Biochemist: The target is TsaE, the tRNA threonylcarbamoyladenosine biosynthesis protein, from Paracoccaceae, and the binder is a nanobody. Residues are numbered sequentially along each chain as shown.
Target sequence: MPNINAESPELELAGVVELADDAATARIGAALGAALAPGDAALLLGSLGAGKTALARAAIAARLRMAGRPPEDIPSPTFTLIQVYEADAPIWHADLYRLDGEDEVLELGLDEAFADAIVFVEWPEKLGALAPTRRLELSLTAPAKGGRRLDWRGKGGGWGRVAAVLERAS
Starting nanobody: QVQLAESGGGLVQPGGSLRLSCSASGGDIDFIFGGWYRQAPGKQRELVASILDVGDETTNYADSVKGRFTISRDNVEKRVYLEMNNLKPEDTAVYYCNAAYGVDDYWGQGTQVTVSS

This is the structural model for those sequences.
């Protein structure tokens, strides 16, 4: 469903992707990894177990492979809070579930990463006022019959390439 | 379990051509990412060529093989190919097929390519 701000000159792009199984999550993750650019933040919303980490890991793995990097482990950042990868650009993967407040977010250096890196953030609600105004919101839910549903929304401008790639990979 | 098998390696004279093929079995895989790596004795394994298709097809090549090697895929036959032209002694190595899906990587056993007079 499109998200339209009547006072903005740019139309916000949005869509829905049905993720029937883990293979679909891997395919959409690979599409995101290919389409995102330095300075892009992808904020992953959803309950525990909704598939946020799997989607982010698939995207990071794809970007590393595209950059010709040797295969490497892509562990969950739940306990380390931050994992950083060097592809053709830096990639940060943050899981903020365990944080208590915005002061700890600043200590991680995420504000600087938002400017220069590709950033994936799980539990972005913890960012508060530090959330970038230009961001890709990725909301994952688990329908009762199985699989996952991805509702995505590009806040701010510059999401046309991401939208096109997500549509073609669906 | 996905299994990869390479074929098409062998001994060839400098300037010659070879076509490597990689097939996948034991799973429902469609080579979203396919890659060819090579390893010469005493050297680290290096990426030679890769192909990623998530609606658009993107290929990548090591500088040393650009213009001489071409990667392609056939999703119907579940295969990835490496067409190698104008081969040089420096291309001598074991060539490994790689396929990836999500965070999982699959590797073949390797096929020897030897470029020698």
């Amino acid at each position: 469903m499109p998200n339209i701000n009547a006072e903005s000159p740019e139309l916000e792009l949005a869509g829905v992707v049905e993720l029937a199984d883990d293979a679909a999550t891997a395919r959409i993750g690979a599409a995101l990894g290919a389409a995102l650019a330095p300075g892009d933040a992808a904020l992953l919303l959803g309950s525990l177990g909704a598939g946020k980490t799997a989607l982010a890991r698939a995207a990071i793995a794809a970007r590393l492979r595209m950059a010709g990097r040797p295969p490497e482990d892509i562990p969950s950042p739940t306990f380390t809070l931050i994992q950083v990868y060097e592809a053709d650009a830096p990639i940060w993967h943050a899981d903020l579930y365990r944080l208590d407040g915005e002061d700890e977010v600043l200590e991680l250096g995420l504000d600087e990463a938002f400017a220069d890196a590709i950033v994936f953030v799980e539990w972005p609600e913890k960012l508060g006022a530090l959330a970038p105004t230009r961001r890709l919101e990725l909301s994952l839910t688990a329908p009762a019959k199985g699989g996952r549903r991805l509702d995505w929304r590009g806040k701010g401008g510059g999401w046309g390439r991401v939208a096109a790639v997500l549509e073609r990979a669906s | 379990q996905v299994q990869l098998a390479e074929s098409g390696g062998g001994l060839v004279q400098p300037g010659g051509s070879l076509r490597l093929s990689c097939s996948a079995s034991g799973g429902d895989i469609d080579f979203i990412f396919g890659g060819w790596y090579r390893q010469a004795p005493g050297k680290q394994r290096e990426l030679v060529a890769s192909i990623l298709d998530v609606g658009d097809e993107t290929t990548n090549y090591a500088d040393s093989v650009k213009g001489r090697f071409t990667i392609s895929r056939d999703n119907v036959e579940k295969r990835v190919y490496l067409e190698m032209n104008n081969l040089k002694p420096e291309d001598t190595a074991v060539y490994y097929c790689n396929a990836a899906y999500g965070v999982d990587d699959y590797w073949g056993q390797g096929t020897q390519v030897t470029v020698s007079s």
The structures and binding effects discussed here all come from a structure prediction model; none was measured in a laboratory. Relative to the starting design, is the S50D, Y101F, V103F, D104H variant a tighter or a looser binder of the target?

Structural biologist: Far looser, by prediction, so the start remains the best design so far. In the starting model, Y101 in CDR3 hydrogen-bonds to the backbone of the target's A23 and rests against A23 and A26, while V103 sits against R57. S50 in CDR2 and D104 in CDR3 only graze R65. With all four changed, the model no longer settles on a placement. D104H removes a negative charge near R65, which may contribute, but four changes together can't be separated.

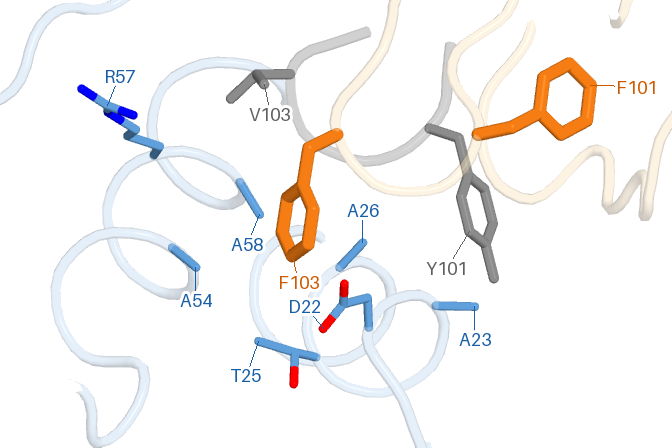
Close-up of V103F and Y101F near the target's A23, A26 and R57, with the old side chains in gray, the new ones in orange and the target's residues in blue. Each close-up shows one of several predicted models, with close polar atoms joined by dashes; the discussion ignores those that don't recur across predictions.

Biochemist: I was wondering whether you might tell me if Y101E, made on that same starting design, makes this a weaker binder of the target.

Structural biologist: Not weaker, just equivalent in the prediction, so the best design so far doesn't change. E101 still sits against the target's A23, but the hydrogen bond to A23's backbone and the contact with A26 are gone. I'd infer that the tyrosine's contacts here contribute little overall.

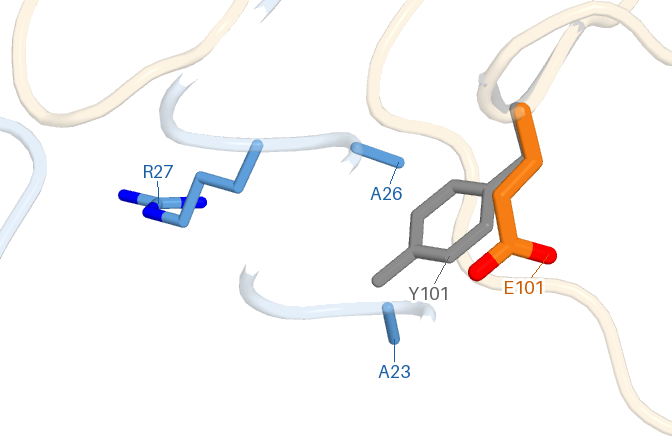
Close-up of Y101E beside the target's A23, A26 and R27.

Biochemist: Does combining S50N, D56G, A100S and G102F improve binding to the target?

Structural biologist: No, it is predicted to make binding much worse, and the start is kept. Before the change, D56 in CDR2 forms a salt bridge with the target's R168. In CDR3, A100 lies against R65 and G102 hydrogen-bonds to R65 through its backbone. None of this survives in a dependable model. Glycine can't offer R168 a negative charge, a plausible part of the loss, though the other three changes may matter as much.

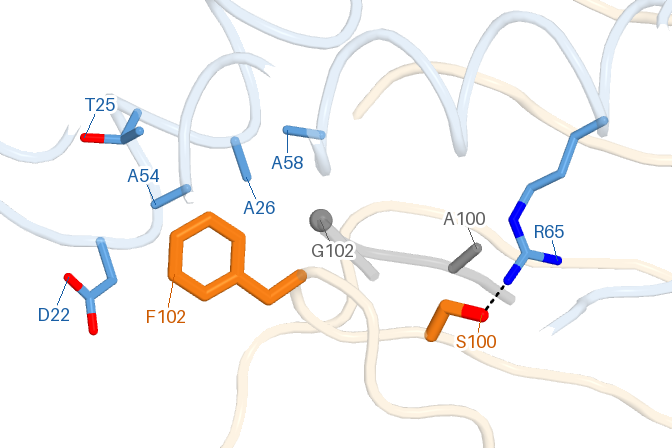
Close-up of G102F and A100S near the target's A26, A58 and R65.

Biochemist: Relative to the best design so far, is the I32T, G55V variant a tighter or a looser binder?

Structural biologist: Much looser, according to the model, so it isn't carried forward. I32 in CDR1 rests against the target's R27, and G55 in CDR2 only brushes R168. With both changed, the predicted complex loses its defined arrangement. Threonine is smaller and more polar than isoleucine, so it may cover R27 less well, but this pair alone can't say which change does the damage.

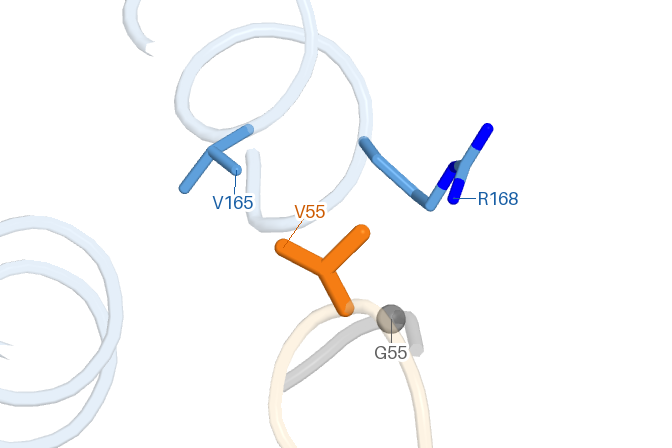
Close-up of G55V near the target's V165 and R168.

Biochemist: I was wondering whether you might tell me if F33R, S50N, D56K and G102V together make this binder a weaker one.

Structural biologist: Yes, a far weaker binder by prediction, and the start stays in place. F33 in CDR1 normally covers the target's R65, D56 pairs with R168, and G102 reaches R65 through its backbone. The variant gives no trustworthy pose. F33R and D56K each put a positive charge where the starting design faces an arginine, so repulsion is a reasonable inference, with the individual shares unknown.

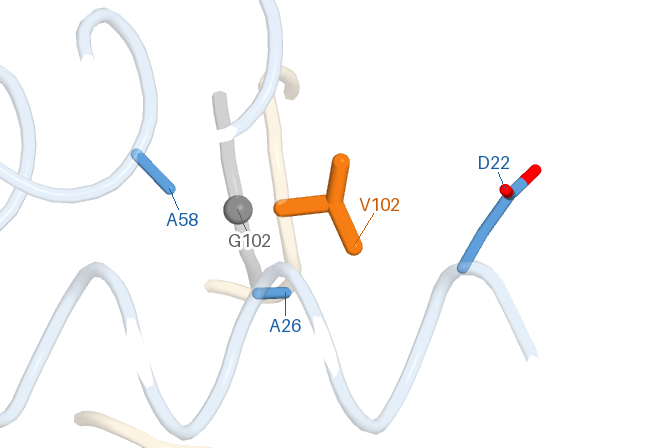
Close-up of G102V, with the variant laid onto the earlier design's pose, near the target's D22, A26 and A58.

Biochemist: Does the V54A, T58I pair improve binding to the target?

Structural biologist: No, it's roughly neutral in the prediction, so the best design so far is unchanged. Both positions are in CDR2. V54 touches the target's A30 and A31; A54 keeps only A31. T58 has no steady contact, whereas I58 lightly meets A34 and M66. Elsewhere, D53 gains a salt bridge with R27 and Y101 gains contact with D22. One change could be offsetting the other, but the pair doesn't show that.

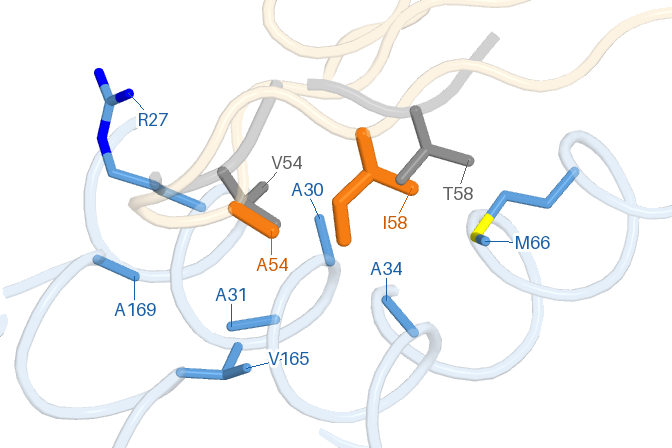
Close-up of V54A and T58I near the target's A30, A31, A34 and M66.

Biochemist: Relative to the best design so far, is G55V on its own tighter or looser?

Structural biologist: Looser, the model predicts, so glycine stays. G55 barely meets the target's R168, and with valine the model can't place the complex with confidence. The added bulk may not be accommodated in this setting. It also suggests that G55V could have contributed to the poor result when paired with I32T.

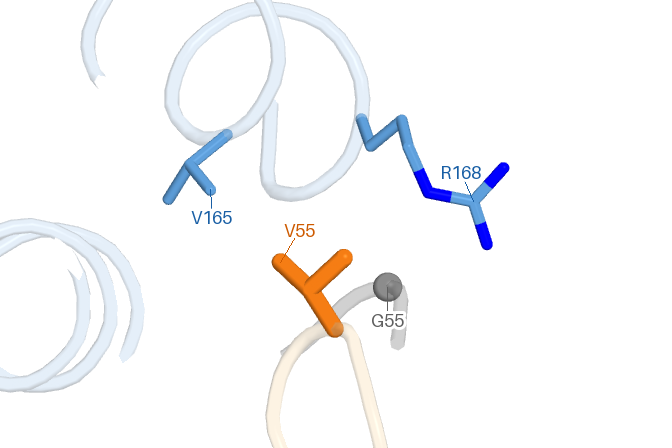
Close-up of G55V beside the target's V165 and R168.

Biochemist: And I32T alone: does that make this binder a weaker binder of the target?

Structural biologist: Yes, a weaker binder by prediction, and I32 is retained. Its contact with the target's R27 is no longer seen in any reliable pose. The likely reason is the loss of nonpolar surface against the carbon-rich part of the arginine. Both members of that earlier pair are therefore predicted to be harmful separately.

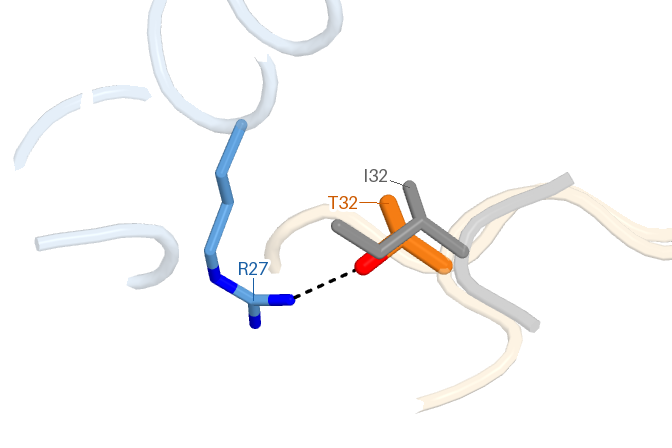
Close-up of I32T beside the target's R27.

Biochemist: Does T58I alone improve binding to the target?

Structural biologist: Yes, it's predicted to bind better, and this variant becomes the best design so far. Threonine has no steady contact, while I58 lightly touches the target's A34 and M66. A larger nonpolar side chain suits those nonpolar neighbors. Since adding V54A to the same change gave no net gain, V54A probably cost something there.

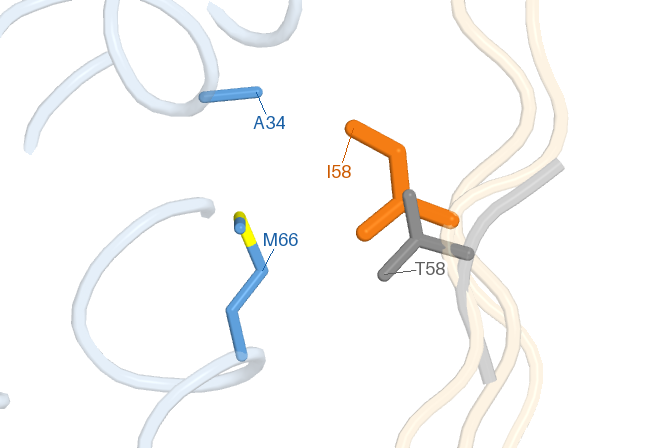
Close-up of T58I near the target's A34 and M66.

Biochemist: With I58 in place, is the F33I variant a tighter or a looser binder?

Structural biologist: Far looser, by prediction, so F33 stays. It covers the target's R65, and with isoleucine the model finds no convincing pose. Isoleucine is still nonpolar, so greasiness alone doesn't seem to be enough; the larger aromatic ring appears to suit this arginine better.

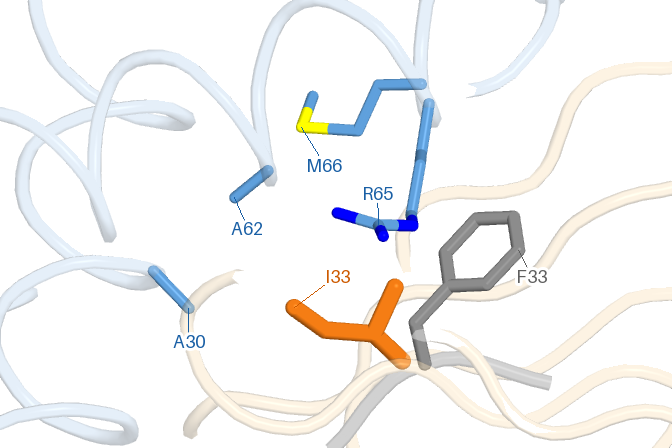
Close-up of F33I near the target's A62, R65 and M66.

Biochemist: I was wondering whether you might tell me if G102S with D105E makes this binder weaker.

Structural biologist: Not weaker; stronger, in fact, in the prediction, and both changes are carried forward. S102 keeps the backbone hydrogen bond to the target's R65. E105 keeps the salt bridge with R65 and lies against P71. The acid's charge is preserved and its side chain is longer, which may help, but the two changes aren't separated.

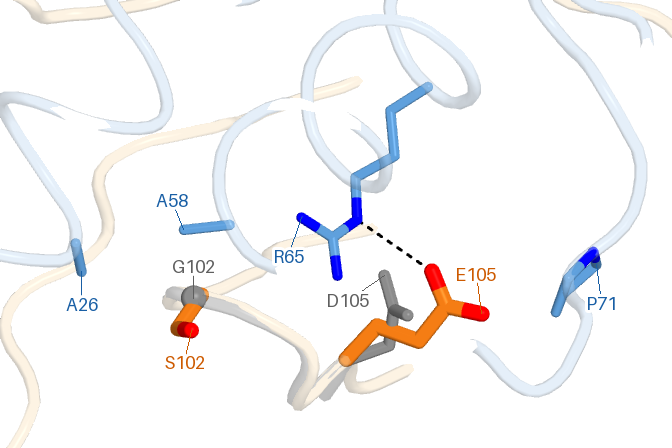
Close-up of G102S and D105E near the target's R65 and P71.

Biochemist: Does Y101V improve binding to the target when made on that new best?

Structural biologist: Yes, predicted binding improves, so V101 joins the best design so far. Y101 had been hydrogen-bonding to the backbone of the target's A23 and resting against that residue; V101 only skims A26. Fewer contacts don't explain a gain. At most, this agrees with the neutral Y101E result in suggesting that the tyrosine's contacts are dispensable.

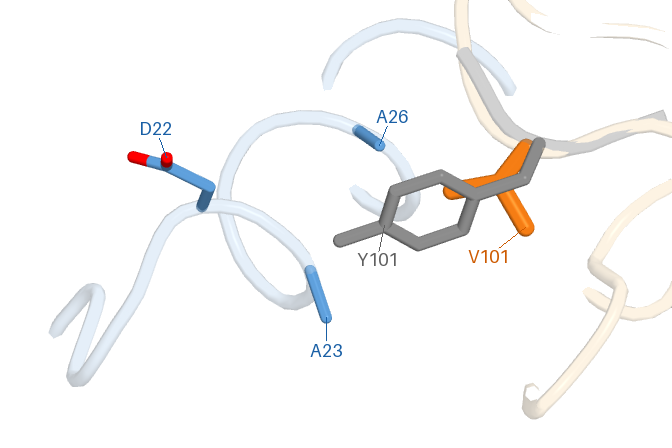
Close-up of Y101V near the target's A23 and A26.

Biochemist: Relative to this design, is V54A tighter or looser?

Structural biologist: Far looser, as modelled, so V54 remains. A54 keeps contact with the target's A30 but loses A31. L52 gains contact with A62, and D53 now lies against R27 but gives up its backbone hydrogen bond there. The smaller side chain probably leaves too little nonpolar contact when nothing nearby compensates.

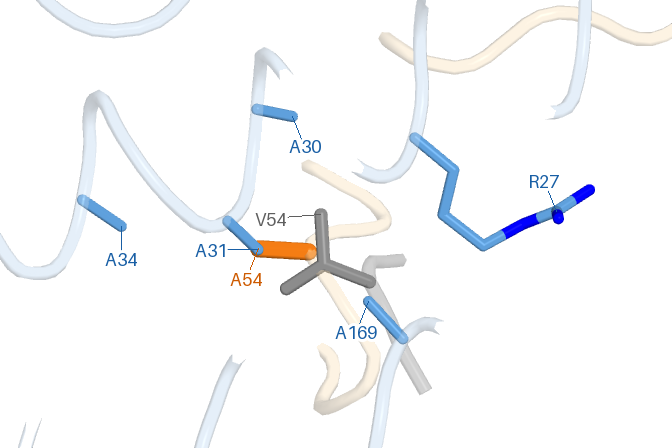
Close-up of V54A near the target's R27, A30 and A31.

Biochemist: G55V was tested on the starting design. On the current best, does it make the binder weaker?

Structural biologist: Yes, much weaker by prediction, and G55 is kept. Yet V55 now rests against the target's V165 and R168, N60 hydrogen-bonds to the backbone of M66, and V103 reaches I74. D56 no longer packs against R168. The contacts mostly look richer, so they don't account for such a large loss.

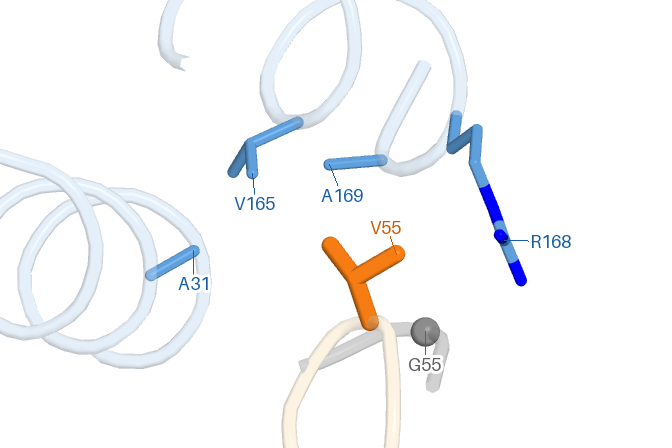
Close-up of G55V near the target's A31, V165, R168 and A169.

Biochemist: Does the combination of G34Y, V54A, G55V and E105D improve binding to the target?

Structural biologist: Yes, it's predicted to be better, and all four changes enter the best design so far. A54 touches the target's R27, A30 and A31 and adds a backbone hydrogen bond to R27. V55 spans A31, V165, R168 and A169. D105 keeps the salt bridge with R65 but loses P71, and Y34 has no steady contact. Elsewhere, Y37 reaches G68 and P70, and W107 reaches P70, while D53 loses its salt bridge with R27. V54A and G55V each looked harmful alone, so a smaller residue at 54 may make room for a larger one at 55, although G34Y and E105D could also contribute.

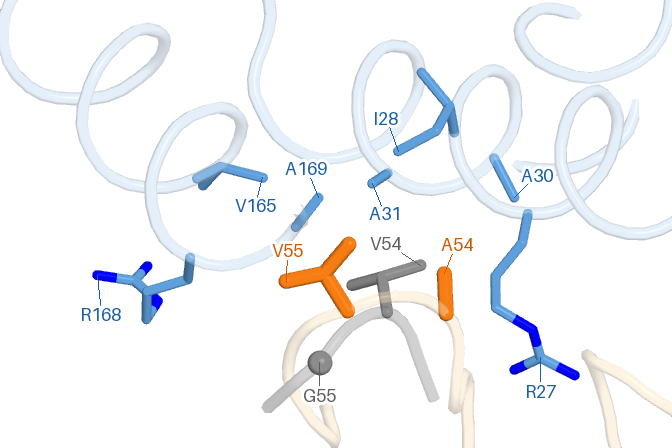
Close-up of V54A and G55V near the target's R27, A30, A31, V165, R168 and A169.

Biochemist: Relative to that design, is the V55E, D56E, D104Q, D105I variant a tighter or a looser binder?

Structural biologist: Far looser, by prediction, so it's set aside. E55 keeps the target's A31 and A169 but loses V165 and R168. E56 loses the salt bridge with R168, Q104 loses a faint touch on R65, and I105 swaps its salt bridge with R65 for contact with P71. Losing charge pairs with two arginines is a likely cause, though no single change can be blamed.

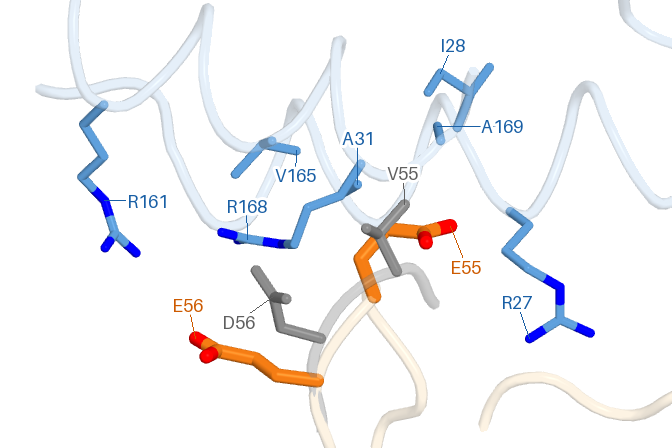
Close-up of V55E and D56E near the target's A31, V165, R168 and A169.

Biochemist: Which design finishes as the best, and what does this target want from a binder?

Structural biologist: The best is the variant that brought in G34Y, V54A, G55V and E105D, on top of T58I, G102S and Y101V. It is predicted to bind far more tightly than the start.
Final nanobody: QVQLAESGGGLVQPGGSLRLSCSASGGDIDFIFYGWYRQAPGKQRELVASILDAVDEITNYADSVKGRFTISRDNVEKRVYLEMNNLKPEDTAVYYCNAAVSVDDYWGQGTQVTVSS

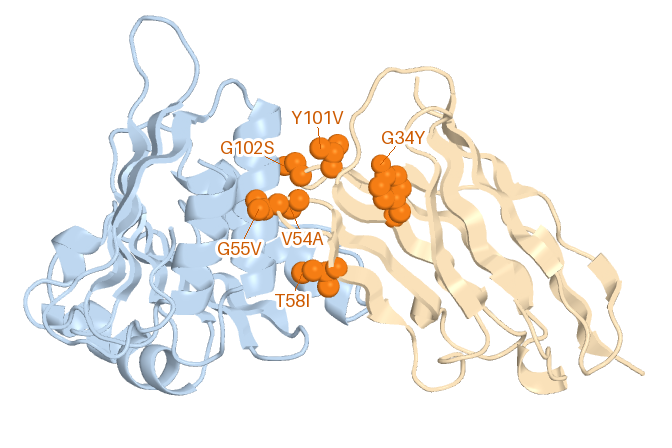
The whole final complex, with the target in pale blue, the binder in pale orange and the side chains that differ from the start as orange spheres.

Biochemist: And the lessons for the next binder?

Structural biologist: The predictions favor answering the target's three arginines, R27, R65 and R168, and covering the nonpolar surface between them. For R27, keep a nonpolar residue at 32; I32T is predicted to hurt by itself. D30 adds a salt bridge there in the final model. For R65, keep the aromatic ring at 33, since even isoleucine is predicted to be much worse, and an acid at 105, where both aspartate and glutamate appear in improved designs. For R168, keep aspartate at 56: glycine, lysine and glutamate all appear in much weaker variants, though always alongside other changes.

The nonpolar surface around A30, A31, V165 and A169 favors small or medium nonpolar side chains at 54 and 55, chosen together. Alanine at 54 and valine at 55 succeed only in the combined variant, so neither is a safe change by itself. Isoleucine at 58 suits A34 and M66. Position 101 is more forgiving: glutamate is neutral and valine helps, so tyrosine isn't essential. What the predictions advise against is placing positive charge opposite the arginines, giving up the acids that pair with them, or putting a charged residue at 55, with the caution that several of these warnings come from variants with multiple changes.